# Substitutions in a nanobody designed against a bacterial 8-oxo-dGTP diphosphatase

The starting design was a nanobody that engaged a bacterial 8-oxo-dGTP diphosphatase mainly through CDR3. All structures and binding outcomes described here were computed, and none was measured experimentally.

Target sequence: MNEHPHYLVAAGLIWRTDGQVLISRRLDSSAHAGCWELPGGKVEEGETVSQALVREIQEELAVVIEAGTEFNRVTHDYGSYTVTLVGLHARFIGGEPQALGVAEWRWIDPAEMLTFTFPPANTRLFEAKWNEQPQ

Starting nanobody: DVQLVESGGGLVQAGGSLGLSCAASGTISNYFNMGWYRQAPGKQREMVATSSSEKKHYYADSAKGRFTISRDNAKNTVYLQMNSLKPEDTAVYYCNYIDFDSYDEPEEYWGQGTQVTVSS

Here is the predicted structure of the unmutated complex.
Amino acid sequence: MNEHPHYLVAAGLIWRTDGQVLISRRLDSSAHAGCWELPGGKVEEGETVSQALVREIQEELAVVIEAGTEFNRVTHDYGSYTVTLVGLHARFIGGEPQALGVAEWRWIDPAEMLTFTFPPANTRLFEAKWNEQPQ
Amino acid sequence: DVQLVESGGGLVQAGGSLGLSCAASGTISNYFNMGWYRQAPGKQREMVATSSSEKKHYYADSAKGRFTISRDNAKNTVYLQMNSLKPEDTAVYYCNYIDFDSYDEPEEYWGQGTQVTVSS
């Protein structure tokens, strides 16, 4: 509405019942080759953030989730546009992850989260309390 | 890589109309935004209109009511219909494309620009 368009992106902290969380590695690009991320993507017109997350996870990983509560959001101004990345807790429901839109996926112990390399916006999500599995 | 080809610029009298188009080619992302920015001599580049989907568009105040952006995802093409043109609309108009498949630090691409000149 102002001078910059503003975009929303959903990112999922997806918990398995054993307390592990799902991360994925981006398809290779020169800017962020080898970086990991919380899986997710852009919120489309007519979707809530939760709906976008569910859709993106199915598309990228063939996994069914139940979206939960927001744990953080971060906004970055790229000059000509602004992006808000919204981090949601989610519960793994089913499916075997497949690398359909990502280079690699991994279930990890949340204690190991910060040993992986993430791009800047993902890293800022972890500045809020994120590591308690919701009920 | 995305390449942008702009067309439709030119010279027009005040009060007239002009249509711009921009076609994206190359490695087209599943999720992308396209839009138009302009830069007049001695001024900063400013947003004119952007399209986040076929149904969601944004306009600068200077463009509202006179300009219409539209988007054809089948052709990966964005259009800007400019009506009631004024001399102050004179600028180089740049096409913009933002690749959102890489949602953290999305990649941005720009066209070479097309000149629009509005004579009084």

Residues are numbered sequentially along each chain, without an antibody scheme. In CDR3, F100 lay against target Y7 and K42, Y103 reached target V9, E37, G40 and L85, and D104 met target P119, A121 and N122. Binder E105 and P106 covered target H32, Y78 and Y81, while framework Y37 and W110 rested on target S80.

## 1. Y58L and Y103T

Y58L in CDR2 with Y103T in CDR3 was predicted to improve binding, and this variant became the running best. L58 reached target P5, where the tyrosine had made no steady contact. T103 kept the hydrogen bond to the target L38 backbone and added bonds to target E37 and N122, suggesting that a compact polar residue suits this site. Either substitution could account for the gain.

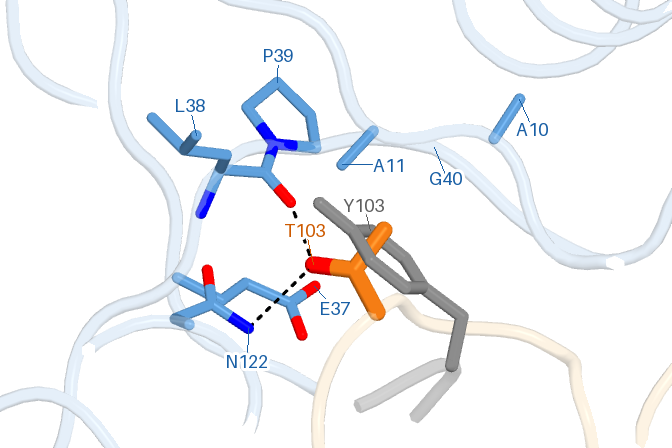
Y103T near target E37, L38 and N122, with the old binder laid onto the new pose (old side chain gray, new orange, target blue). In every panel, a dashed line is a polar contact in that particular model; the text counts only contacts that most of the models share.

## 2. S52G and T103S

Combining S52G with T103S was predicted to be damaging, and neither was kept. S52 in CDR2 had only grazed the target, whereas T103 had nestled against target A11, G40 and L85. Losing the threonine methyl may have loosened that fit, but the variant could not be placed reliably.

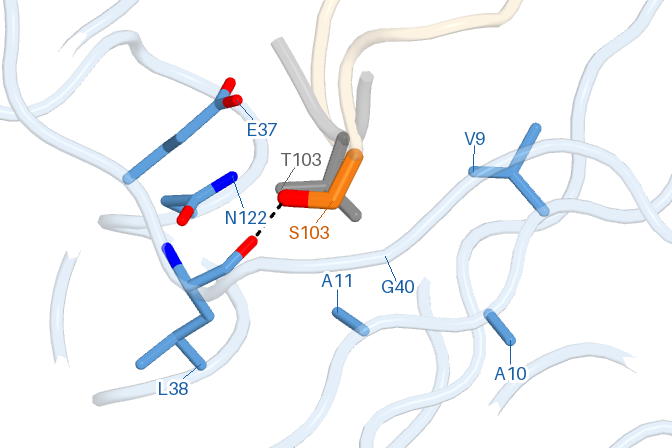
T103S with target A11, E37, L38 and N122.

## 3. F100R and S102E

The CDR3 pair F100R and S102E was predicted to impair binding severely and was discarded. F100 had lain against target Y7 and K42, and S102 had hydrogen-bonded to target R26 and E37. No dependable pose emerged, but arginine near target K42 and glutamate near target E37 could both meet charge repulsion.

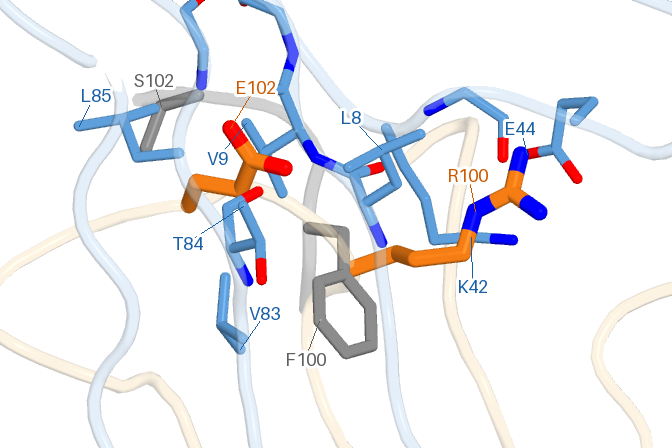
F100R and S102E laid onto the earlier pose, with target V9, K42, E44 and V83.

## 4. T103S and P106L

T103S with P106L was predicted to be highly damaging, leaving the running best unchanged. P106 had rested against the rings of target Y78 and Y81. Leucine may have removed a useful restraint on CDR3 while serine filled less space, although the bound arrangement was uncertain.

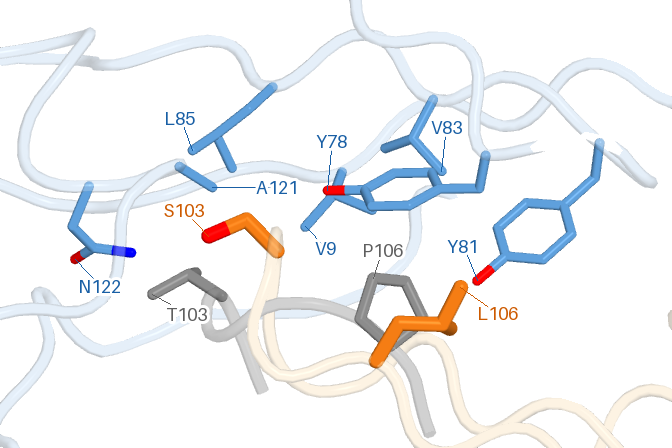
T103S and P106L laid onto the earlier pose, with target Y78, Y81, L85 and N122.

## 5. Y31F and S102G

Y31F in CDR1 with S102G in CDR3 was predicted to improve binding greatly, and both were carried forward. Y31 had hydrogen-bonded to target R55 and E59, yet F31 made no steady contact. G102 likewise gave up the serine's bonds to target R26 and E37. Elsewhere, binder N33 gained a hydrogen bond to target K42, and binder I98 and F100 reached target Y7 and V9, respectively. Glycine may have let the loop settle closer, but its effect was not isolated.

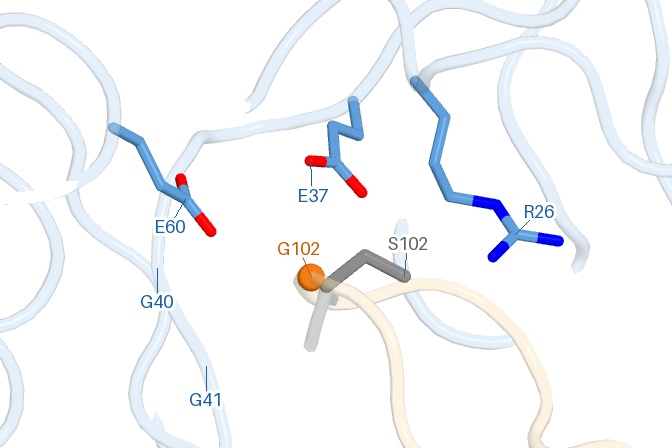
S102G with target R26, E37, G40, G41 and E60.

## 6. N33H and S52A

Binding was predicted to be impaired by N33H with S52A, so both were dropped. In CDR1, H33 retained the asparagine's contacts with target Y7 and K42, including the hydrogen bond. A52 lost only a faint touch on the same residues. These contacts do not explain the decline.

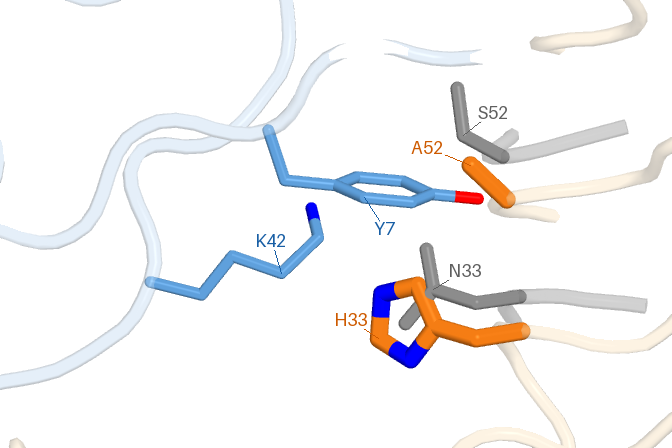
N33H and S52A with target Y7 and K42.

## 7. K55G and L58N

The CDR2 substitutions K55G and L58N were predicted to be strongly damaging and were not retained. G55 lost a marginal contact with target E45, and polar N58 abandoned the leucine's contact with the nonpolar ring of target P5. Binder E54 also approached the like-charged target E44. Both lost packing and repulsion may have contributed.

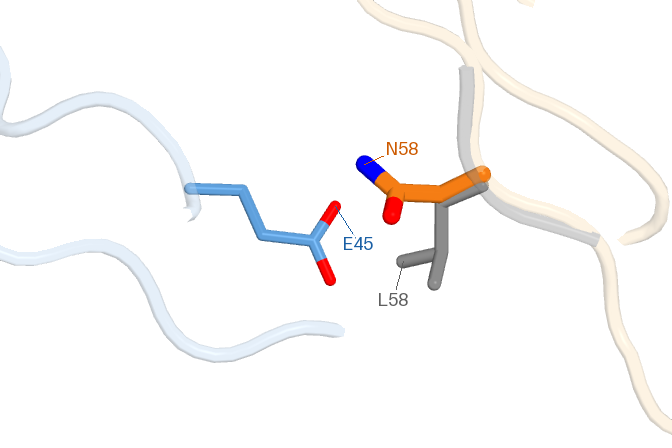
L58N with target E45, the old binder laid onto the new pose.

## 8. S52F and E107N

S52F with E107N was predicted to be advantageous and gave the new running best. F52 lay against target P5 and Y7, a surface suited to an aromatic ring, where serine had made little contact. In CDR3, N107 hydrogen-bonded to the backbone of target A31, which the glutamate had simply leaned on. Their separate contributions were unresolved.

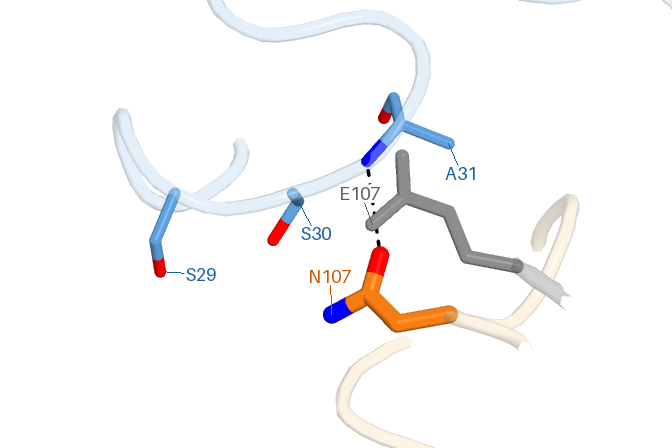
E107N with target S29, S30 and A31.

## 9. F100L and T103K

The variant carrying F100L and T103K was predicted to impair binding sharply and was set aside. F100 had spanned target Y7, V9, K42 and V83, and T103 had fitted among target V9, A11, P39 and G40. Leucine may cover too little surface and lysine may be too long, but no trustworthy pose was available to check this.

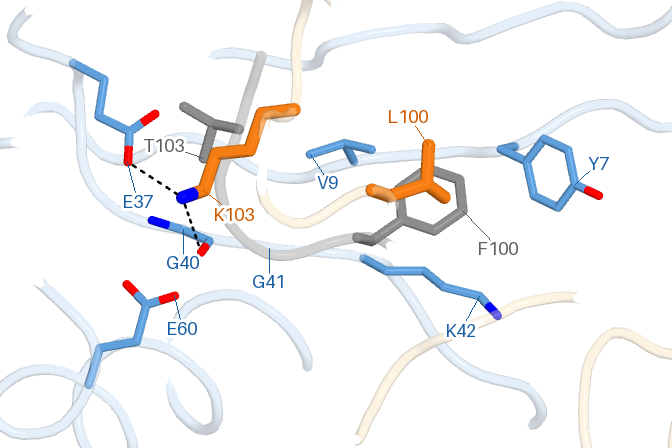
F100L and T103K with target Y7, V9, E37 and K42.

## 10. N33D and I98L

N33D with I98L was predicted to be tolerated, with no clear gain, so the running best stood. D33 formed a salt bridge with target K42 in place of a hydrogen bond, and L98 preserved contact with target Y7 and Y81. Both apparently filled their predecessors' roles.

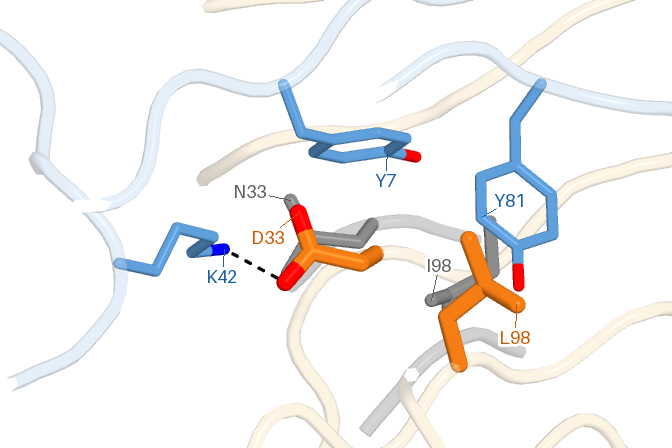
N33D and I98L with target Y7, K42 and Y81.

## 11. T103S and P106L

Repeated on the updated running best, T103S with P106L was again predicted to be highly damaging and was rejected. The nanobody once more lacked a reliable placement. The intervening substitutions apparently could not compensate for altering both the threonine beside target A11 and the proline against target Y78 and Y81.

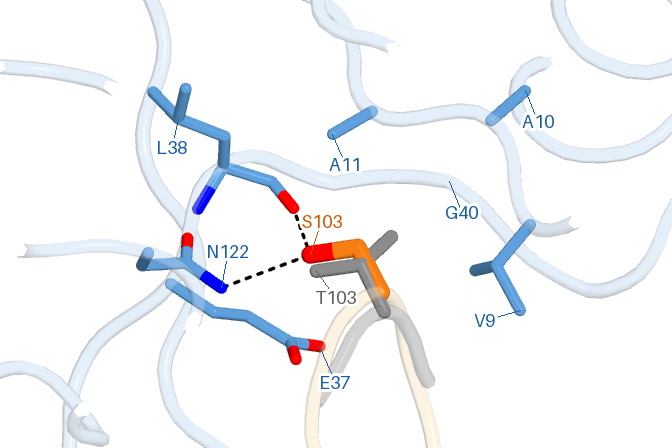
T103S with target V9, A11, E37 and N122.

## 12. I98L and E105P

Pairing I98L with E105P was predicted to impair binding greatly, and neither advanced. L98 kept the isoleucine's contacts, but P105 lost the glutamate's hydrogen bond to target H32. Neighbouring binder D104 also lost bonds to target E37 and N122 while gaining others. Because I98L had been tolerated alongside N33D, distortion of the loop by proline is the likelier cause.

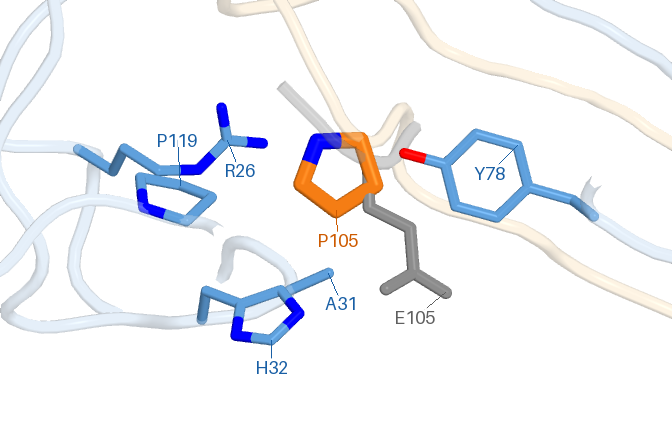
E105P with target R26, H32, Y78 and P119.

## 13. T50F and T103L

T50F with T103L was predicted to be severely damaging and was not adopted. F50 in CDR2 still touched target P5. L103, however, only brushed target E37, losing the threonine's packing and its hydrogen bonds to target E37, L38 and N122. A bulkier side chain without a hydroxyl probably fits this site poorly.

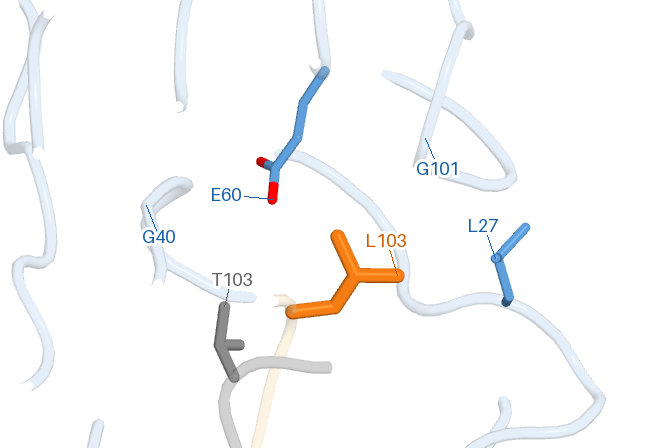
T103L with target L27, G40, E60 and G101, the old binder laid onto the new pose.

## 14. K55G and D104G

Together, K55G and D104G were predicted to impair binding heavily, and the running best was retained. Binder position 55 had no steady contact before or after. G104 kept a backbone bond to target E37 but lost the aspartate's hold on target P119, A121 and N122. Aspartate is well suited to accepting hydrogen bonds at the start of this target helix, which may explain the cost.

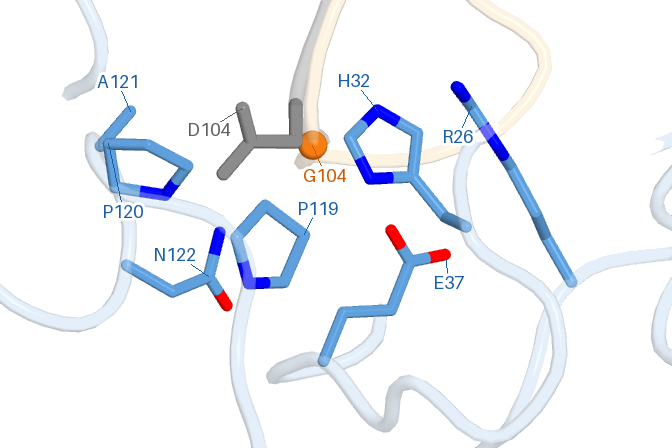
D104G with target E37, P119, A121 and N122.

## 15. I98L and D104G

I98L with D104G was predicted to be very damaging and was discarded. L98 stayed against target Y7 and Y81, but G104 exchanged the aspartate's contacts for a backbone bond to target Y78, and the pose shifted. This strengthened the inference that D104 anchors CDR3.

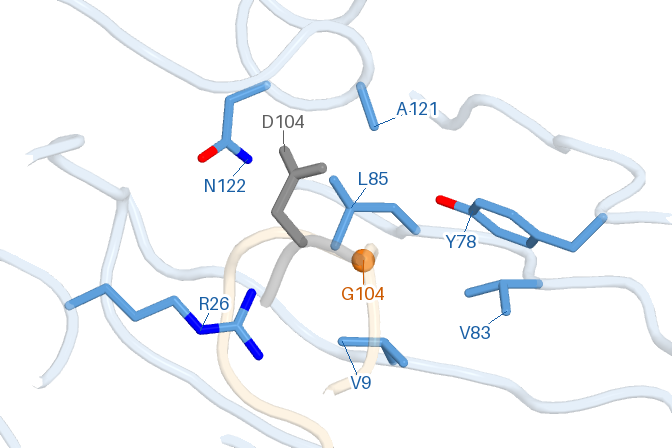
D104G with target R26, Y78, A121 and N122.

## 16. L58I and E105D

L58I with E105D was predicted to impair binding, so neither was kept. I58 still met target P5. The shorter D105 kept hydrogen bonds to target R26 and H32 and added one to target Y78, but left target A31. Binder D104 lost its backbone bond to target E37, so a small loop adjustment may have been responsible.

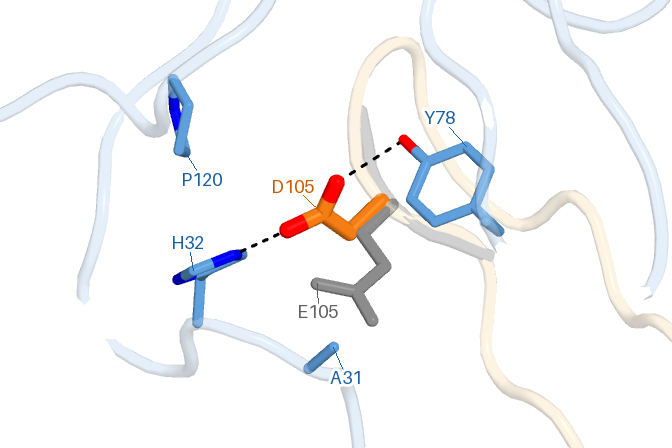
E105D with target A31, H32, Y78 and P120.

## 17. I98K and E105W

I98K with E105W was predicted to be strongly damaging, and the running best remained. The variant could not be positioned with confidence. Lysine would put a charge where I98 had contacted target Y7 and Y81, and tryptophan might crowd the site where E105 had bonded to target H32.

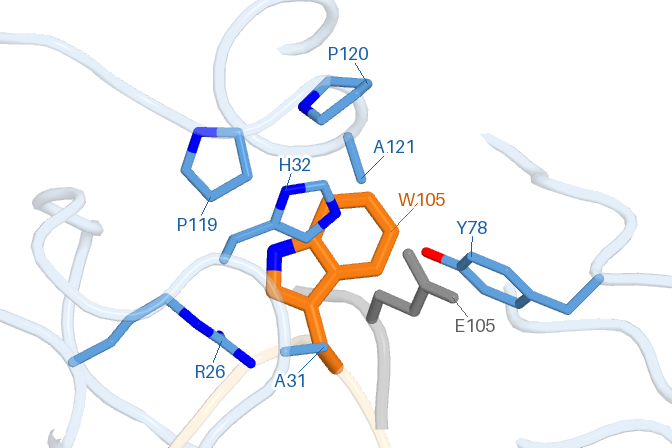
E105W laid onto the earlier pose, with target R26, A31, H32 and Y78.

## What the target wants from a binder

Variant 8 was the best design overall, carrying Y31F, S52F, Y58L, S102G, Y103T and E107N. It was predicted to bind far better than the starting design, with a confidently modelled interface.

Final nanobody: DVQLVESGGGLVQAGGSLGLSCAASGTISNFFNMGWYRQAPGKQREMVATSFSEKKHLYADSAKGRFTISRDNAKNTVYLQMNSLKPEDTAVYYCNYIDFDGTDEPNEYWGQGTQVTVSS

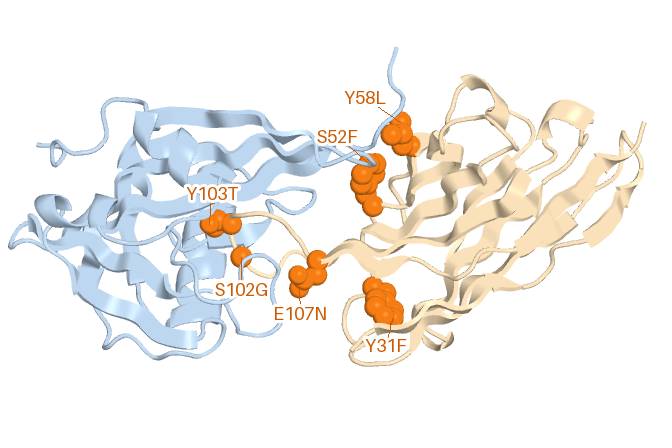
The final complex, with the target pale blue, the binder pale orange and side chains that differ from the start as orange spheres.

The predictions favored an interface carried by CDR3, although paired substitutions leave each positional preference an inference. At its centre were a compact, hydroxyl-bearing T103 bonded to target E37, L38 and N122, an acidic D104 at the start of the target helix, and E105 reaching target H32. Around them, the favored design had glycine at binder position 102, aromatic F100 against target Y7 and V9, P106 against target Y78 and Y81, and N107 bonded to the target A31 backbone. In CDR2, the predictions favored nonpolar F52 and L58 around target P5. Leucine at binder position 98 and aspartate at 33 were tolerated together.

The predictions disfavored variants that shrank or enlarged T103, removed the D104 side chain, replaced E105 or P106, put positive charge at binder positions 98 or 100, or exchanged L58 for polar asparagine.